# Substitutions in an antibody Fv against a dioxygenase beta subunit

The starting design was an antibody Fv that found no well-defined position on its target, the aromatic-ring-hydroxylating dioxygenase subunit beta from Sulfolobaceae. All structures and substitution effects described here came from computation, and none was measured experimentally.

Target sequence: MNIQELFYHIYNFEITEAELLDAEDYNRWLMLLDDDYEYYIIEGETRQGKKLDFSNRKLLFYADKSKWKLFIDRLLSSYGWSYQYAQTKTRRIVGNIRILERKENNVVYVTSNILVLRFNAEDIKEYPTLISGKREDTLRIYGDNEVKIVKRIVYLDSTSYPSYNLYFPL

Starting design: VH: QVQLVQSGAEVKKPGASVKVSCKASGKIFIAYAIHWVRQAPGQGLEWMGYINPYIGITKYNEKFKGKATMTSDTSASTAYMELSSLRSDDTAVYYCAREVLPALGFILWGQGTTVTVSS VL: DIVMTQSPSTLSASVGDRVTITCKASQSVYDLLAWYQQKPGKAPKLLISDASILQSGVPSRFSGSGSGTEFTLTISSLQPDDFATYFCQQTYDFPLTFGQGTKLEIK

The two are predicted to dock like this:
């Protein structure tokens, strides 16, 4: 697969994931995750001195695939179904998609920017919540060009989001 | 911002009943489950159950079946818990509480309602 | 029911001390464990979710660790405001259950 074909498949994968999440099709979204999937939300970059030091960044949220599956099962059950039915709507915009590195064993490192608009349909007079950040993805490409997410690190641009929402896949 | 505001303290005789309210306030109404948690004097915390106030579905801790009845009024954003056939060991502070998501713990708590049962 | 057992029941310590409170579950709850602080006459306050994730506004001297059946809350350097009762809670399965509490007292 040449670099242009690879980029097209990565781009289509990223857009498809965003569409599944906006459609609340969590069962299909879970199928995009590698069995060893790890997900991190971290405070945005800080710049002190000449070198960036990520070792001191505050972890805001962590989940593996099993934890996401538990959350989704709870949300879709009678215990949590009203979360979906409370008619919160999302619109994800994924941009600045870039392949940083193509590794052995069909692993690809990809960066992107994510912007999520969250609407509460119950109060049409409120403006949506904006969540923005940078994503660093480790993707694995299988036969027949199937793509799985092995790891996602989200660097949030702000930690002052009100009443919130870090507990949704970004 | 959302707050949980509970009804005031109650003093009751054995055999009576009491109904505690828990109103979600703020601009955004979200029909999440409202949990009830009991704390007897000098004791720890005890989960009693939840109600989803939007659809009325309840789940009770087995210990409190027959003692507690959870209801809701969706138009008022209010959950209720009624305790029947009160006994002196029902004396406790009763809290309502809410998660942001299931399984992440109770981030939002009411101020508590003290129910005192004395003969 | 998943039984949550805290130790110790009471802990005496001085300002500046490092203290550790433990919580043991009767079966695995993965990392689905919360820690609460409660002061007299007040509702509990959520400190930590998912065993180790600090809630917004909680001082960094608080930390949590563990998974499965054994969990630890650590306060690295006690402050006067930290003298309270601490509860763990498993959030994995119903009925949700709390530990019996650990009262942290000034020495």
């Amino acid at each position: 697969m040449n670099i242009q074909e690879l980029f097209y498949h990565i781009y289509n994968f990223e857009i498809t994931e965003a569409e599944l999440l906006d459609a609340e099709d969590y069962n299909r979204w879970l199928m995009l995750l590698d069995d060893d999937y790890e997900y991190y939300i971290i405070e945005g970059e800080t710049r002190q001195g000449k070198k960036l030091d990520f070792s001191n960044r505050k972890l805001l949220f962590y989940a593996d695939k099993s934890k996401w599956k538990l959350f989704i099962d709870r949300l879709l059950s009678s215990y949590g179904w009203s979360y979906q039915y409370a008619q919160t709507k999302t619109r994800r915009i994924v941009g600045n998609i870039r392949i940083l590195e193509r590794k052995e064993n069909n692993v690809v490192y990809v960066t992107s920017n994510i912007l999520v608009l969250r609407f509460n349909a119950e109060d049409i007079k409120e403006y949506p919540t904006l969540i923005s950040g940078k994503r660093e993805d480790t993707l694995r490409i299988y036969g027949d060009n199937e793509v799985k997410i092995v790891k996602r690190i989200v660097y949030l641009d702000s930690t002052s989001y009100p009443s919130y929402n870090l507990y949704f896949p970004l | 911002q959302v707050q949980l505001v509970q009804s005031g303290a109650e003093v009751k005789k054995p055999g009576a009943s009491v109904k505690v309210s828990c109103k979600a306030s703020g601009k955004i109404f979200i029909a999440y489950a409202i949990h009830w948690v009991r704390q007897a004097p000098g004791q720890g915390l005890e989960w009693m159950g939840y109600i989803n106030p939007y659809i009325g579905i309840t789940k009770y801790n087995e210990k409190f079946k027959g003692k507690a009845t959870m209801t809701s009024d969706t138009s008022a954003s209010t959950a209720y818990m009624e305790l029947s056939s009160l006994r002196s060991d029902d004396t406790a502070v009763y809290y309502c509480a809410r998660e942001v998501l299931p399984a992440l713990g109770f981030i939002l708590w009411g101020q508590g309602t003290t129910v005192t049962v004395s003969s | 029911d998943i039984v949550m057992t805290q130790s110790p029941s009471t802990l005496s310590a001085s300002v500046g001390d490092r203290v550790t409170i433990t919580c043991k579950a009767s079966q695995s709850v993965y990392d689905l464990l919360a820690w609460y602080q409660q002061k007299p006459g007040k509702a509990p306050k959520l400190l930590i979710s998912d065993a180790s994730i600090l809630q917004s506004g909680v001082p960094s001297r608080f930390s949590g660790s563990g998974s499965g059946t054994e969990f630890t809350l650590t306060i690295s350097s006690l402050q006067p405001d930290d003298f309270a009762t601490y509860f763990c809670q498993q959030t994995y399965d119903f009925p949700l259950t709390f530990g019996q509490g650990t009262k942290l007292e000034i020495k």

Binder residues carry HC for the heavy chain or LC for the light chain, and unprefixed residues belong to the target. Numbering is sequential along each chain. Each candidate was compared with its parent sequence, the best design up to that point.

## HC CDR2, the CDR1 loops and the LC framework

HC I57E increased predicted affinity and was carried forward. The Fv now took up a defined position, with the glutamate hydrogen-bonded to target S78. A carboxylate can accept a bond from a serine hydroxyl where isoleucine cannot, which may have helped settle the complex.

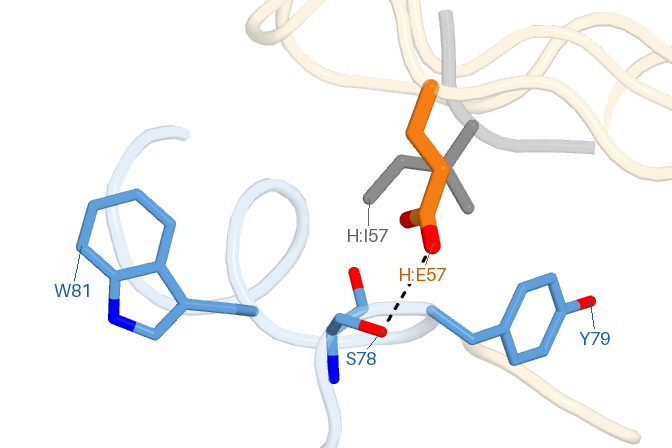
HC I57E, with the old side chain in gray, the new one in orange, and target S78, Y79 and W81 in blue. These views use one predicted model apiece and draw its polar contacts as dashes; the description keeps to bonds found in a majority of the models.

HC I28T/LC D31R was a far poorer predicted binder. In the parent sequence, HC I28 rested against target A121 and E122, and LC D31 formed a salt bridge with K67. The candidate could not be placed reliably. Lost hydrophobic surface and repulsion between arginine and K67 were both plausible causes, but the pair did not separate them.

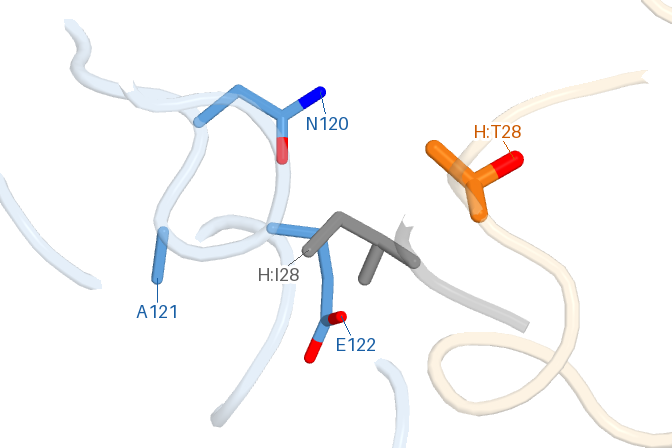
HC I28T with target N120, A121 and E122.

With HC A33P/LC S49L, predicted affinity increased greatly, and both substitutions entered the parent sequence. HC A33 had lain against target Y83, whereas the proline met Y79. In the framework, LC S49 had only grazed Y167, while leucine packed against it. Elsewhere, HC E99 traded a hydrogen bond to Y83 for contact with Y79, and the HC P102 backbone gained a hydrogen bond to R74. Nonpolar side chains suit tyrosine rings, so either substitution could have contributed.

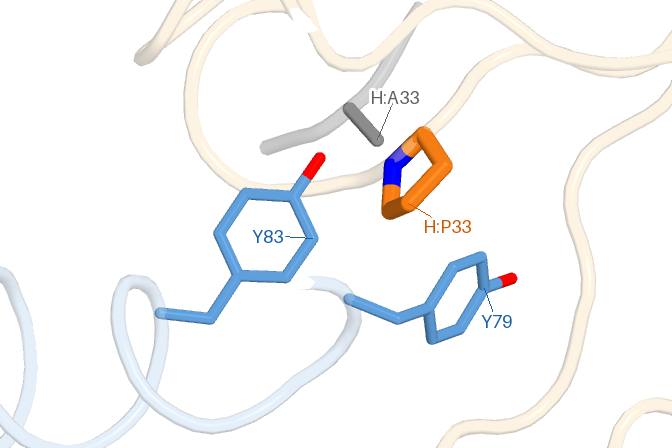
HC A33P with target Y79 and Y83.

LC L32F sharply decreased predicted affinity. Leucine had touched both L70 and F71 on a target helix, but phenylalanine kept only L70. The Fv shifted, and HC P102 lost its contact with F71 and its bond to R74. The rigid ring was probably too bulky for this spot.

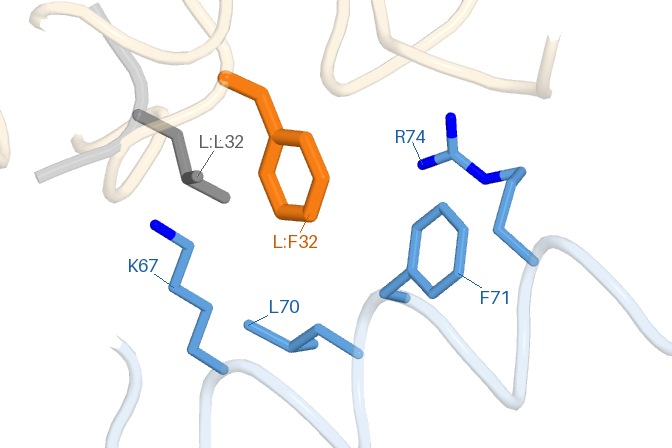
LC L32F with target K67, L70, F71 and R74.

## HC CDR3 and the surrounding loops

HC R98A/L104Q made a much poorer predicted binder. Neither arginine nor alanine at HC 98 held a lasting target contact. HC L104 had lain against R74 and Y79, whereas glutamine merely brushed F61 in a displaced complex. Losing the leucine's packing was a likely cost, although the arginine may also have supported the loop's shape.

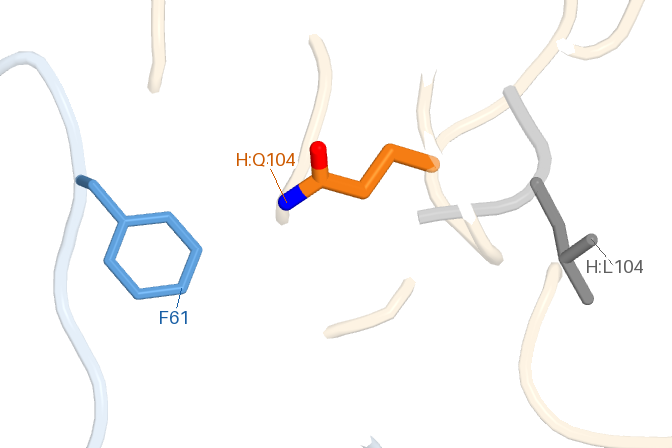
HC L104Q with target F61, the old binder overlaid on the new pose.

Predicted affinity also decreased steeply for HC R98V/LC D31W. The valine, like the arginine, made no persistent contact with the target. Tryptophan reached K67 and L70 but could not replace the aspartate's salt bridge to K67. The Fv moved, drawing HC L101 away from Y79 and Y83. The lost charge pair, an indirect effect of HC R98V, or both could have been responsible.

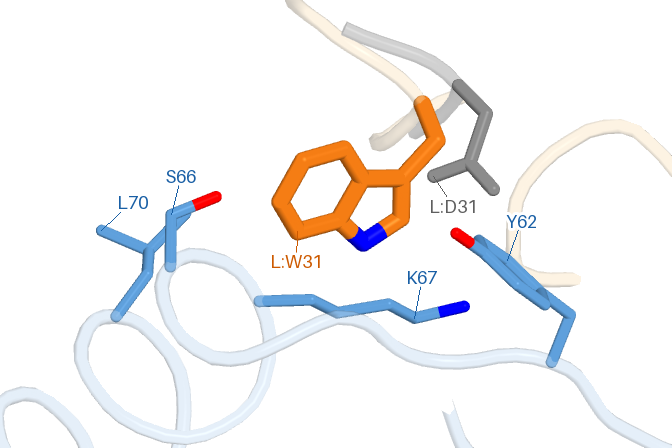
LC D31W with target Y62, S66, K67 and L70.

HC K27R/L101S left predicted affinity about the same, and the parent sequence was kept. HC 27 exchanged a glancing contact with target E122 for one with I124. HC L101 had packed against L75, Y79 and Y83, while serine only skimmed Y167. HC P33 and HC H35 also lost contact with Y79. The contacts did not explain why so much loss cost so little.

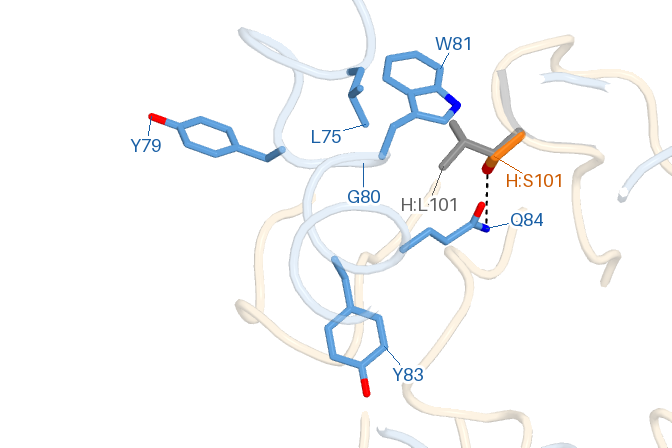
HC L101S with target L75, Y79, Y83 and neighbouring residues.

The candidate HC Y32R/LC D50G was a far poorer predicted binder. Arginine kept the tyrosine's contact with target Y83 and added Q87. LC D50 had provided a salt bridge to K67 and a hydrogen bond to Y167, whereas glycine made only faint contact with Y167, and the complex rearranged. Removing an aspartate that served two partners was a plausible cause, though it was not tested alone.

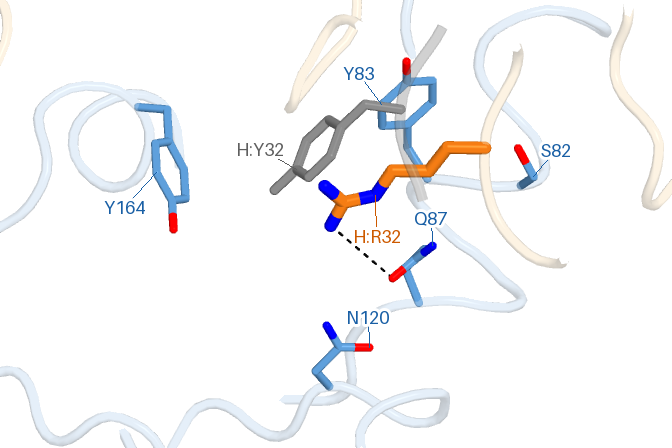
HC Y32R with target S82, Y83, Q87, N120 and Y164.

HC A103I decreased predicted affinity. Alanine had sat against target Y167, but isoleucine met Y79 instead, and HC H35, HC E99 and HC L101 all lost their packing against that ring. The larger, branched side chain appeared to crowd out its neighbours.

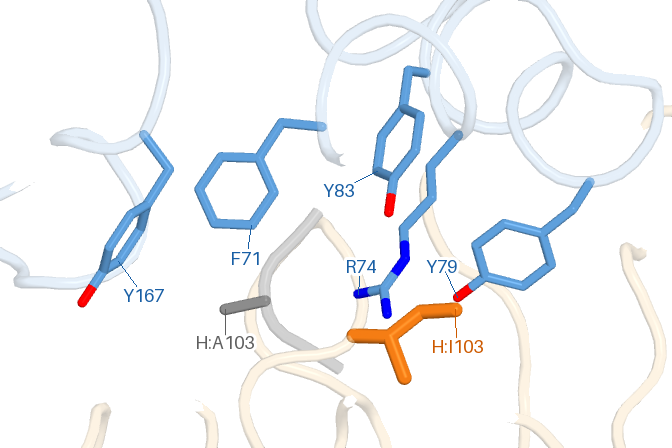
HC A103I with target F71, R74, Y79, Y83 and Y167.

Predicted affinity was essentially unchanged by HC L101G, which was not carried forward. Glycine gave up the leucine's contacts with target L75, Y79 and Y83 and formed no stable replacement. Together with the serine result, this suggested that the leucine added little net benefit despite looking well packed.

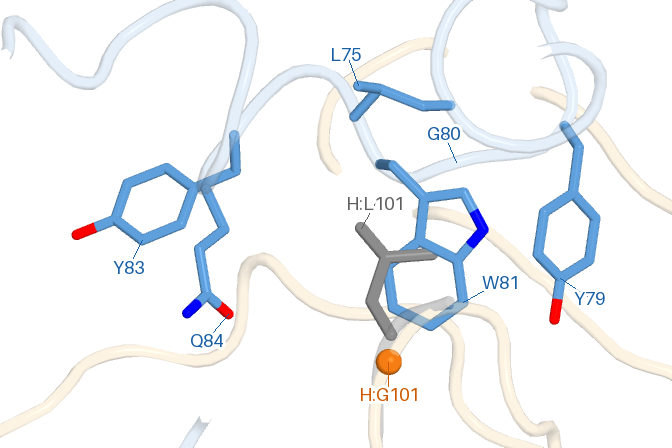
HC L101G with target L75, Y79, Y83 and neighbouring residues.

HC E99D/G105F gave a better predicted binder and became the parent sequence. The shorter aspartate preserved the glutamate's hydrogen bond and packing with target Y79. Glycine had made no lasting contact, whereas phenylalanine lay against Y164 and Y167. HC I107 and LC Q55 also reached Y164, and HC R98 gained a salt bridge to E122. The added aromatic packing offered a reasonable explanation, but neither substitution was isolated.

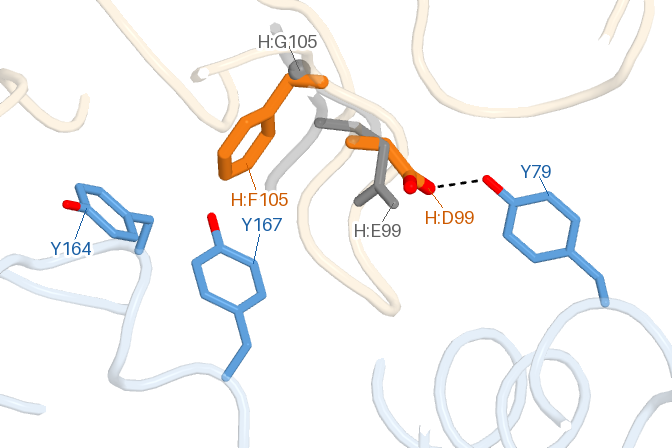
HC E99D/G105F with target Y79, Y164 and Y167.

## Charged and aromatic contacts across both chains

For HC Y32K/LC D31Y, predicted affinity decreased. HC Y32 had by now come to rest against target E122; lysine formed a salt bridge there and also touched Y83. The new LC tyrosine contacted Y62, D64 and K67 and hydrogen-bonded to D64, but the salt bridge to K67 was gone. The added contacts apparently did not repay the loss of that bridge, the HC aromatic ring, or both.

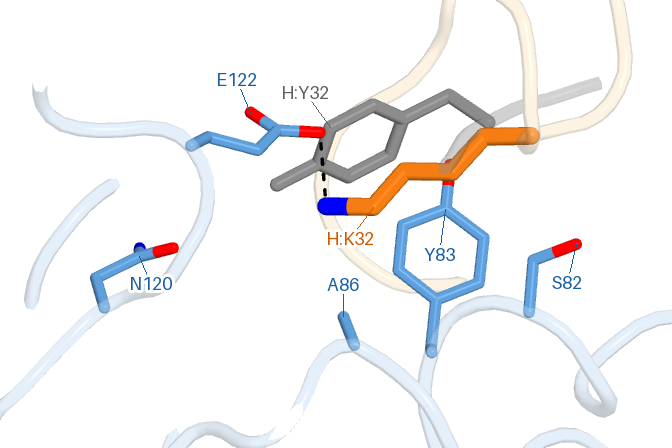
HC Y32K with target S82, Y83, A86, N120 and E122.

LC Q55F was about as good a predicted binder as the parent sequence, which was retained. Glutamine and phenylalanine both lay against target Y164, so the ring seemed to offer no advantage over the existing contact.

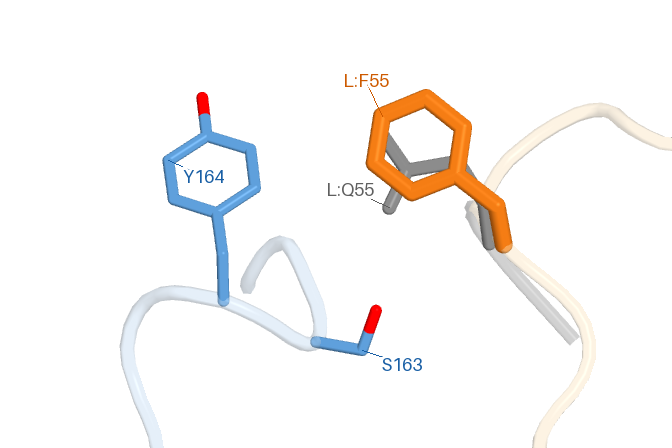
LC Q55F with target S163 and Y164.

HC D99F produced a poorer predicted binder. Phenylalanine still touched target Y79 but could not accept the hydrogen bond that both glutamate and aspartate had made. The neighbouring salt bridge between HC R98 and E122 also disappeared. Polar bonding therefore seemed more useful here than extra hydrophobic surface.

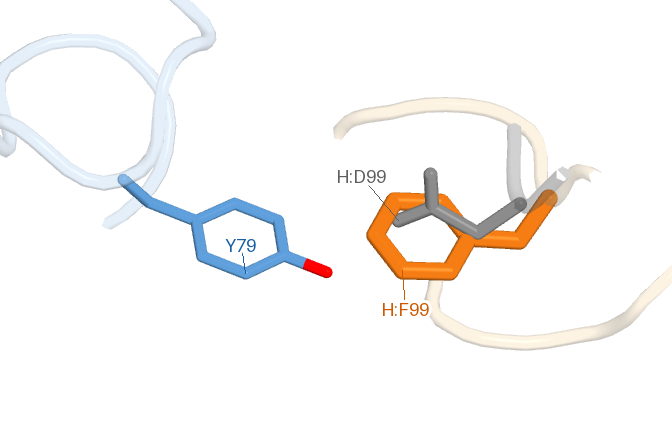
HC D99F with target Y79.

With HC Y50L/LC L32Q, predicted affinity held roughly level, and the pair was not adopted. Leucine at HC 50 kept the tyrosine's contact with target Y79, although HC H35 lost its hold on that residue. At LC 32, glutamine touched L70 and F71 where leucine had touched K67 and F71. Set beside LC L32F, this hinted that shape and continued contact with F71 mattered more than hydrophobicity.

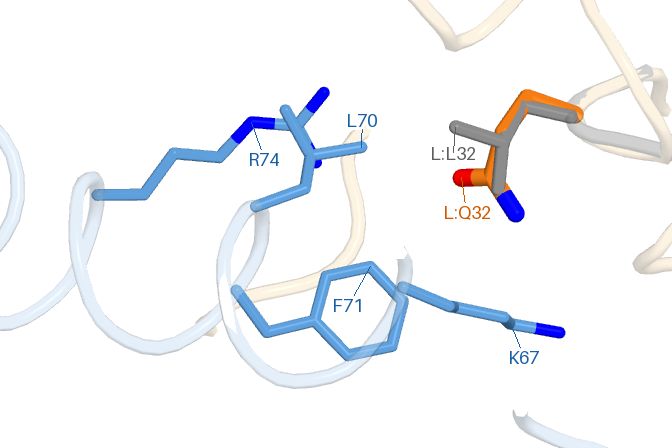
LC L32Q with target K67, L70, F71 and R74.

## The whole interface

The best design carried HC A33P/I57E/E99D/G105F and LC S49L. It was a far better predicted binder than the starting design, with a confidently modelled interface.

Final design: VH: QVQLVQSGAEVKKPGASVKVSCKASGKIFIAYPIHWVRQAPGQGLEWMGYINPYIGETKYNEKFKGKATMTSDTSASTAYMELSSLRSDDTAVYYCARDVLPALFFILWGQGTTVTVSS VL: DIVMTQSPSTLSASVGDRVTITCKASQSVYDLLAWYQQKPGKAPKLLILDASILQSGVPSRFSGSGSGTEFTLTISSLQPDDFATYFCQQTYDFPLTFGQGTKLEIK

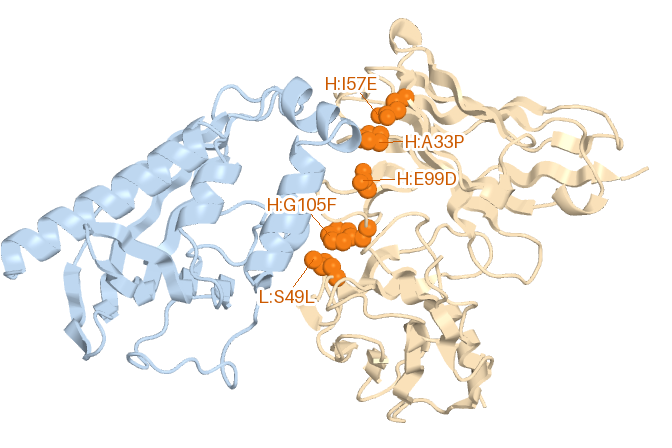
The final complex, with the target in pale blue, the binder in pale orange, and side chains that differ from the start as orange spheres.

The predictions favored a binder that covered two tyrosine patches on the target. Y79 was surrounded by HC P33, HC L104 and their neighbours, with an acidic side chain at HC 99 supplying a hydrogen bond and HC E57 bonding to adjacent S78. The Y164/Y167 patch took nonpolar partners, including an aromatic ring at HC 105, leucine at LC 49 and a small alanine at HC 103. HC P102 packed against F71, R74 and L75, while LC D31 and LC D50 paired with K67, and HC R98 with E122. Several of these preferences rested on paired substitutions or modelled contacts alone.

The predictions disfavored extra bulk at LC 32 or HC 103 and phenylalanine at HC 99. Every candidate that removed an aspartate facing K67, or replaced HC R98, was also a poorer predicted binder, though each carried a second substitution. HC 101 and LC 55 tolerated the changes tried, with no predicted gain.